Scientist: The target is deoxyribose-phosphate aldolase from Thermanaerovibrio.

Target sequence: MDRRELAAKIEHAFLKPDTDVNAIRRGISDSVEAGLGAVVLQPCHVKMAANVTDGSRTKVVAVVGFPLGSTYTEAKVLETRMCVDDGADEIDMVMNLSLFASGSYDQVQRDVEAVISSAQGRPVKVIIETALWDEGAIVKACQLARDSGASFVKTSTGFFGGAEEWSVRLIRKTVGNRLGVKASGGIRDLSKMLAMLSAGADRIGTSSSLEILDQWDKRFR

Starting binder: SEFEELKKEFKEYYSNKKFIAFLIDVVLEQYGFDFESLKDPKNKEEFLDSFINLLIVLSPSKADLLQKLKENPDEFVKFLEEISQ

This is the structural model for those sequences.
């Protein structure tokens, strides 16, 4: 009961740039066997991941504009479209971090809207990279994601810091029940996963998924 | 009583008492609370809101049960303290 529901909240990240494709394929198969909610891939691995997860409940999530977000909107649109065509069920895009830091909020919003439009109805999570910002900026980024029509706000790429309880709570307070919240970055054990869910996360991004489930098994099975 | 029936339904669904006790401890630790701290109504509300959100995320179908339990916050905290022992 509780283990199955716990596993469904985990989205296993395969985002380290130096991981070879055979290790990723085996990791995806392990994620499917564990009943994880999703696997998270760089675009070039989405098609393979869709084949491995086919027929299972494990969704394929593609990252777009990852990890910096500061690229051409048209490149993100094309990347999104190709990932959807290859079988992505959801999109984790990075907002344009440099334009956001510059106060170019209308451009950031249009960039997010363009990716959402190209996702053909798939849920889009907007990575705002919470560790870079103060509270006011986090609130602003959440409002931009909401006003753009995003399905989720996601805290972190994992490259520039990770989720913290206070920032997850702030995101949830800002978006209410209108958007989902995905916490990611530095979530390596069961206690931290549960703390992020308690703070308001709906989904957990981690590369420590099987270790988290093993901790549950050893303590509560 | 109605509250006793809600507790029974909770125990039937949330049958892994060790795991539920662990969830309670996780939420208490987030705030630096213990059960003595929950005598303060503000602390009690913060704890129950976070704990219920955690349980709803894990078990969305039980949202109505949890909201009904929250309508009696003093009784609910007392019940959770019993589980944690």

Colleague: Every structure and binding outcome here is a computed prediction, not a measurement.

Scientist: What does Y14F do to the starting binder?

Colleague: Predicted affinity decreases sharply. The binder's loop residue Tyr14 only grazes target Met1, and phenylalanine makes no lasting contact. Binder Tyr13 and Ser59 also lose their hydrogen bonds to target Glu5, so the missing hydroxyl may matter indirectly. The start remains the baseline.

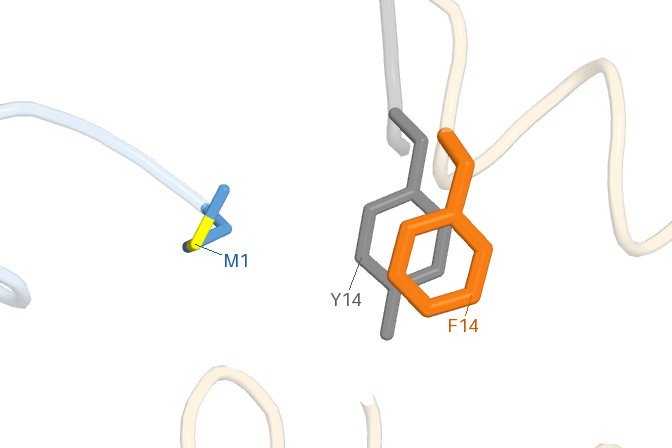
Y14F beside target Met1, with the old side chain gray, the new one orange and target residues blue. Dashes in these pictures mark polar contacts in a single prediction; the text counts only contacts that most of the models share.

Scientist: And V57A, in helix 4?

Colleague: It comes out behind in the prediction. Alanine keeps the backbone hydrogen bond to target Lys9, but trades valine's packing against that lysine for contact with target Leu197. Across the interface, binder Phe22 loses target Ser191. Other contacts form, so the cause is uncertain. We keep valine.

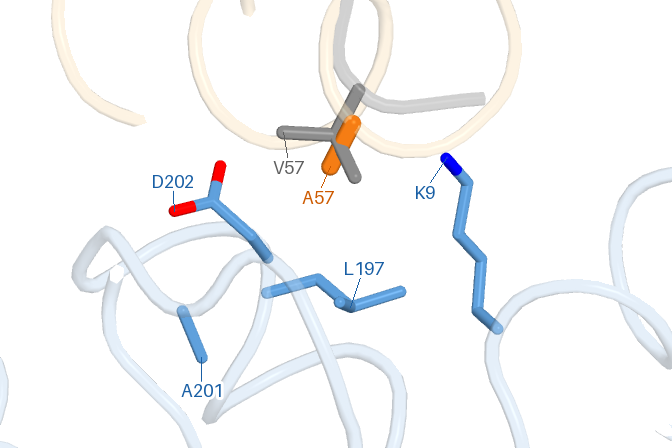
V57A with target Lys9, Leu197, Ala201 and Asp202.

Scientist: What about F22W, in helix 2?

Colleague: That is expected to hurt badly. Binder Phe22 nestles among target Leu190, Ser191, Leu194, Arg219 and Phe220. With tryptophan, the binder has no reliable placement, perhaps because the larger ring cannot fit there. Phenylalanine stays.

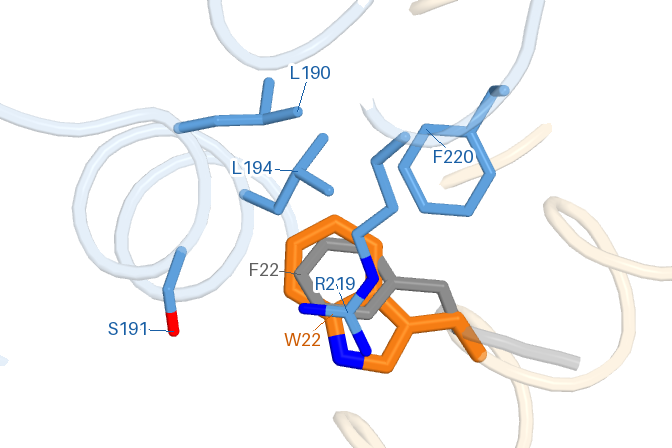
F22W among target Leu190, Ser191, Leu194, Arg219 and Phe220.

Scientist: Suppose we combine V26P and V27F?

Colleague: The pair falls far behind in the prediction. Binder Val26 rests on target Leu194 and Ala195, while its neighbour Val27 just brushes target Ser198. The variant yields no trustworthy complex. Proline could disrupt helix 2, or phenylalanine could crowd the interface. Neither is kept.

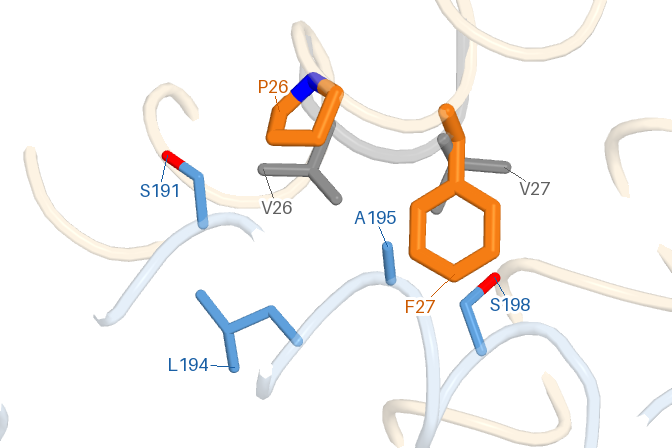
V26P and V27F, overlaid on the earlier design's pose, near target Ser191, Leu194, Ala195 and Ser198.

Scientist: How about V26M with L58I?

Colleague: Predicted affinity decreases. Binder Met26 holds target Leu194 but lets go of Ala195, while binder Ile58 meets target Leu6 as leucine does. Binder Phe22 also loses target Leu190 and Ser191. The longer methionine may displace helix 2, though either mutation could be responsible. The baseline stands.

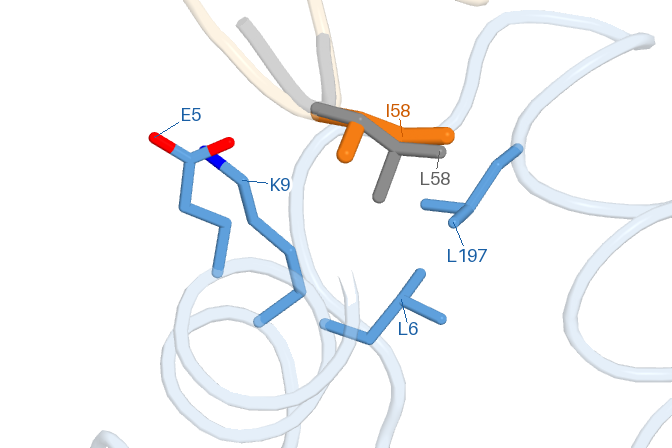
L58I with target Glu5, Leu6, Lys9 and Leu197.

Scientist: What happens with N53Q, in helix 4?

Colleague: It is expected to help. Binder Asn53 has no stable partner, whereas glutamine, one carbon longer, reaches Gly200 in a target loop. Binder Ser50 gains a hydrogen bond to target Arg169, and binder Leu54 and Val57 pick up target Leu194 and Leu197, respectively. The extra reach may seat the helix better. This becomes the baseline.

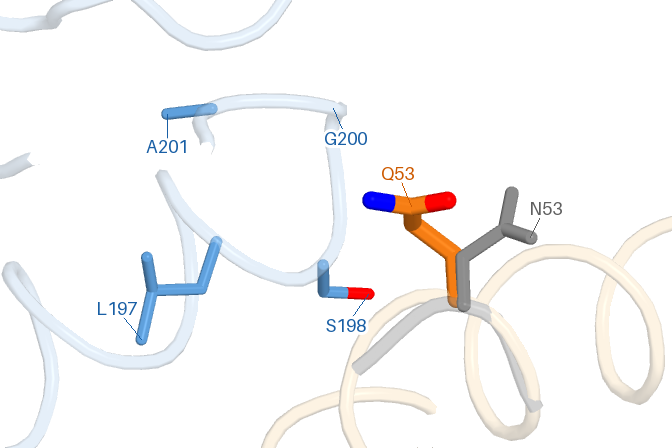
N53Q near target Leu197, Ser198, Gly200 and Ala201.

Scientist: On that baseline, what do L54M and V57A do together?

Colleague: They come out ahead in the prediction, and both carry forward. Binder Met54 covers target Leu194, Leu197 and Ser198, just as leucine does. Binder Ala57 keeps target Lys9 and Leu197 but drops Asp202, and binder Gln53 gains a hydrogen bond to the target's Ser198 backbone. Since V57A alone is expected to hurt the starting binder, its effect may depend on its neighbours.

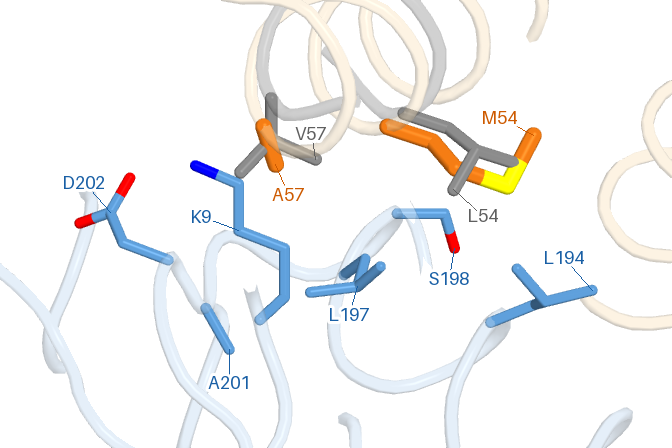
L54M and V57A with target Lys9, Leu194, Leu197, Ser198, Ala201 and Asp202.

Scientist: And M54W plus S59Y?

Colleague: Predicted affinity decreases steeply, and no dependable binding arrangement emerges. Tryptophan may be too bulky for binder Met54's place against the target helix. Tyrosine replaces the small loop residue Ser59, which hydrogen-bonds to target Glu5. Either could be the trouble, and both are dropped.

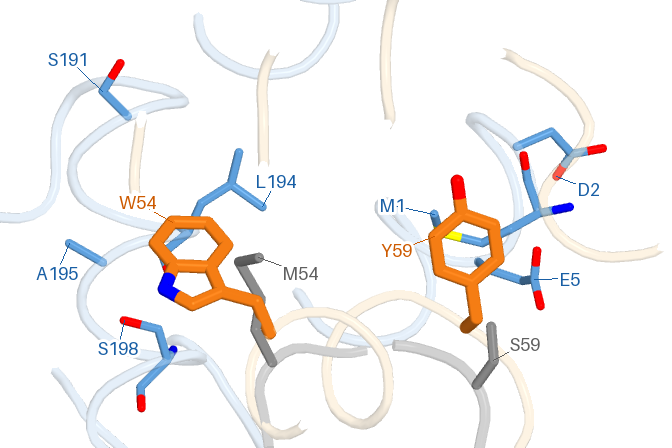
M54W and S59Y, overlaid on the earlier design's pose, with target residues including Glu5, Leu194 and Ser198.

Scientist: What about Y13F in helix 1 with F19M in helix 2?

Colleague: They are expected to hurt considerably. Without a hydroxyl, binder Phe13 cannot make tyrosine's hydrogen bond to target Glu5. It also loses its backbone bond to target Met1. Binder Met19 retains target Met1, Trp216 and Phe220, but binder Asn16 and Lys18 lose hold of Phe220. Both lost polar bonds and the lost aromatic ring are plausible causes. The baseline is unchanged.

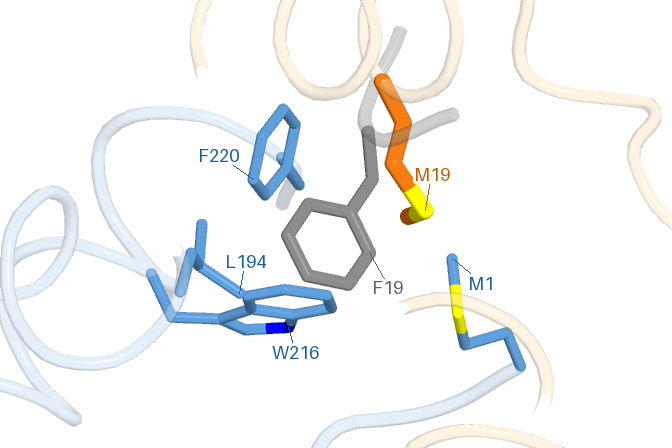
F19M with target Met1, Leu194, Trp216 and Phe220.

Scientist: How does F22M with Q53D fare?

Colleague: Far behind in the prediction, with the binder's position left uncertain. Methionine removes the flat ring that binder Phe22 sets against target Leu190, Leu194, Arg219 and Phe220. Aspartate is shorter than binder Gln53 and cannot ordinarily donate a hydrogen bond to the target's Ser198 backbone. Their effects can't be separated, and we keep neither.

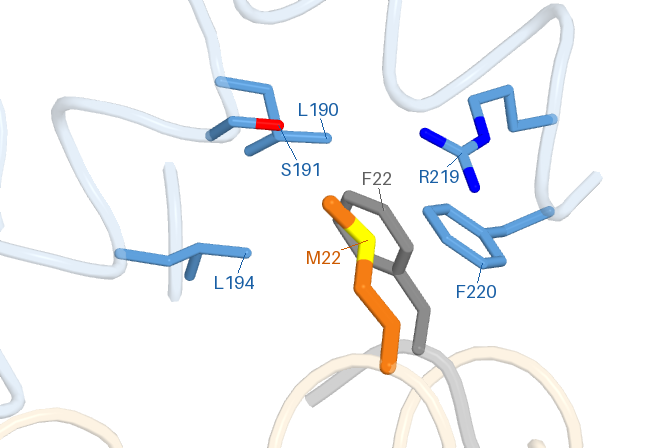
F22M among target Leu190, Ser191, Leu194, Arg219 and Phe220.

Scientist: What if we make M54L alone?

Colleague: Predicted affinity decreases, so methionine stays. Leucine touches the same target residues, Leu194, Leu197 and Ser198, and binder Ser50 even regains a backbone hydrogen bond to Ser198. Contacts don't explain the result, but it isolates a preference for methionine in this background. Its flexible, unbranched chain may fit more snugly.

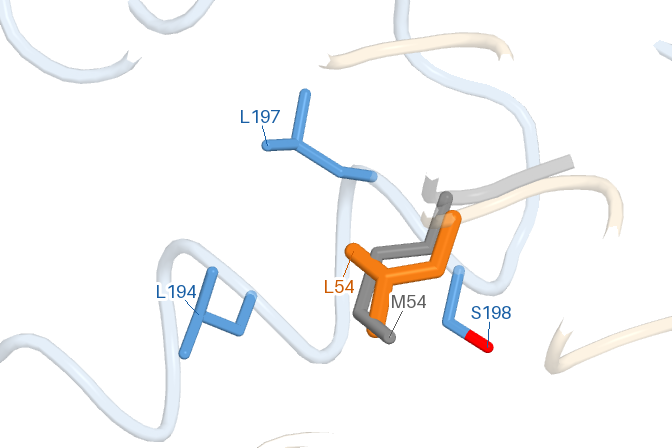
M54L against target Leu194, Leu197 and Ser198.

Scientist: And L58Y, in helix 4?

Colleague: That comes out a long way behind in the prediction. Binder Leu58 tucks against target Met1, Leu6 and Leu197, all hydrophobic. With tyrosine there is no convincing complex, possibly because its long ring and polar tip suit that space poorly. Leucine remains.

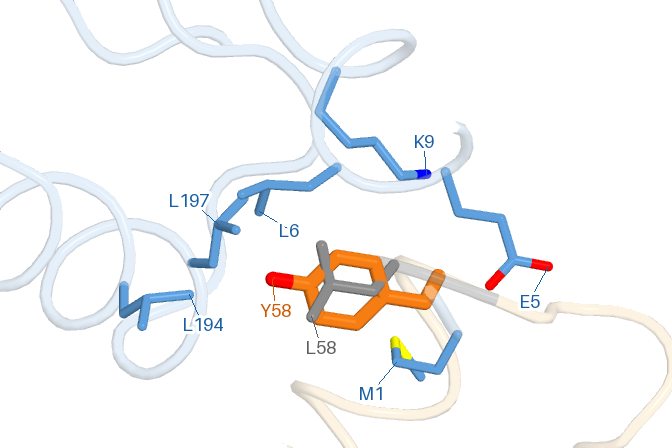
L58Y with target residues including Met1, Leu6 and Leu197.

Scientist: What do S15N and L23A do?

Colleague: Predicted affinity increases, giving a new baseline. Binder loop position 15 has no persistent target contact with either residue. In helix 2, binder Leu23 leans on target Leu194, which alanine hardly reaches. Yet binder Phe19 now meets Leu194, and binder Phe22 and Val26 gain target Ser191. A smaller side chain may let the helix settle closer, though asparagine could also contribute.

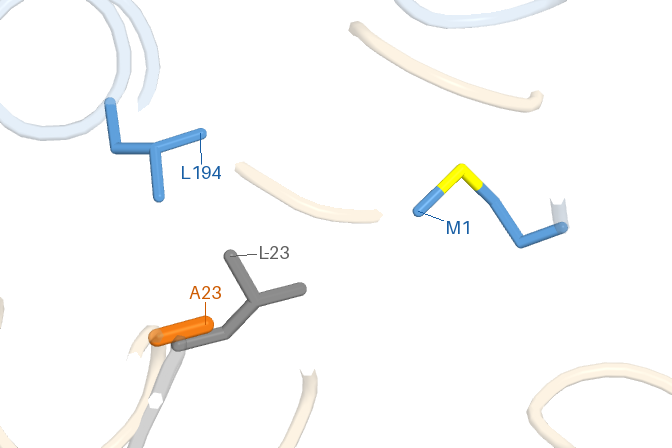
L23A near target Met1 and Leu194.

Scientist: How about Q53H with A57I?

Colleague: That pair is expected to hurt. Binder His53 hydrogen-bonds to the backbone of target Gly200 and Ala201 instead of Ser198. Binder Ile57 packs against target Lys9 and Asp202 instead of Leu197. Meanwhile, binder Gln30 loses its hydrogen bond to target Glu165 and its packing on Ala195. Added bulk on helix 4 may shift helix 2. Neither mutation carries forward.

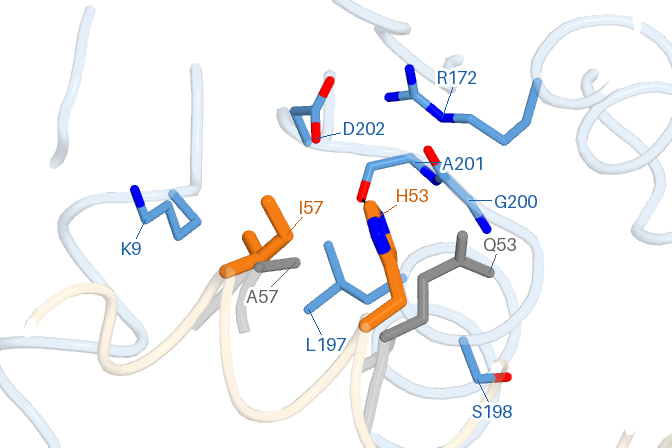
Q53H and A57I with target residues including Lys9, Leu197, Ser198, Gly200, Ala201 and Asp202.

Scientist: And Y31F, in helix 2?

Colleague: Predicted affinity is essentially unchanged. Binder Tyr31 only skims target Arg169, while phenylalanine lies against it. Binder Gln30 loses its hydrogen bond to target Glu165, so gain and loss may cancel. We keep tyrosine.

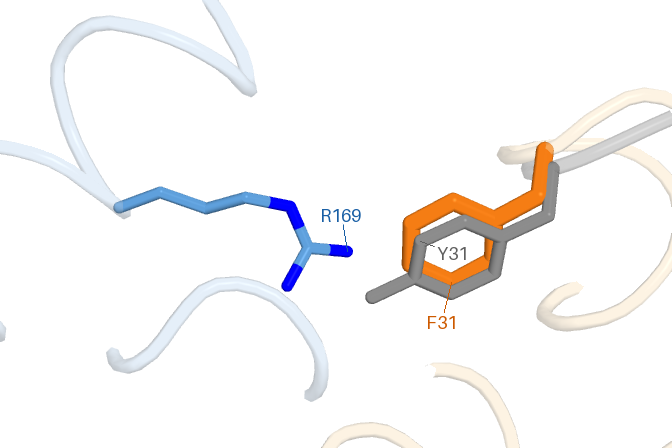
Y31F beside target Arg169.

Scientist: Which design is best overall?

Colleague: The one carrying S15N, L23A, N53Q, L54M and V57A. It comes out far ahead of the start in the prediction, with a confidently modelled interface.

Final binder: SEFEELKKEFKEYYNNKKFIAFAIDVVLEQYGFDFESLKDPKNKEEFLDSFIQMLIALSPSKADLLQKLKENPDEFVKFLEEISQ

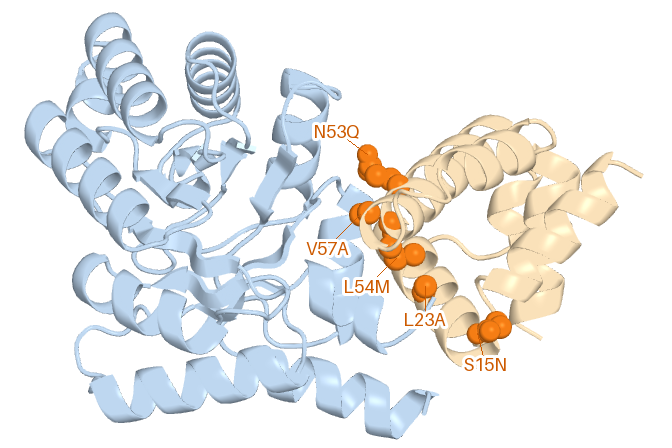
The final complex, with the target pale blue, the binder pale orange and side chains that differ from the start as orange spheres.

Scientist: So what does this target want from a binder?

Colleague: The predictions favor a closely fitted hydrophobic centre. Binder Phe19 and Phe22 set aromatic rings against target Leu194 and Phe220, with compact Val26 alongside. From helix 4, flexible Met54 covers target Leu194 and Leu197, and Leu58 meets target Met1, Leu6 and Leu197. Alanine suits binder positions 23 and 57, at least with their accompanying mutations.

Around that centre, they favor polar side chains of the right reach: binder Tyr13 and Ser59 for target Glu5, Asn16 for the target's Phe220 backbone, Gln30 for target Glu165 and Ser198, and Gln53 for the target's Ser198 backbone and Gly200. Binder Tyr14 should keep its hydroxyl, despite its light contact.

They argue against tryptophan at binder position 22 and tyrosine at 58. On evidence from paired mutations only, they also discourage proline at 26, aspartate or histidine at 53, tryptophan at 54, and removing Tyr13's hydroxyl or the rings at 19 and 22.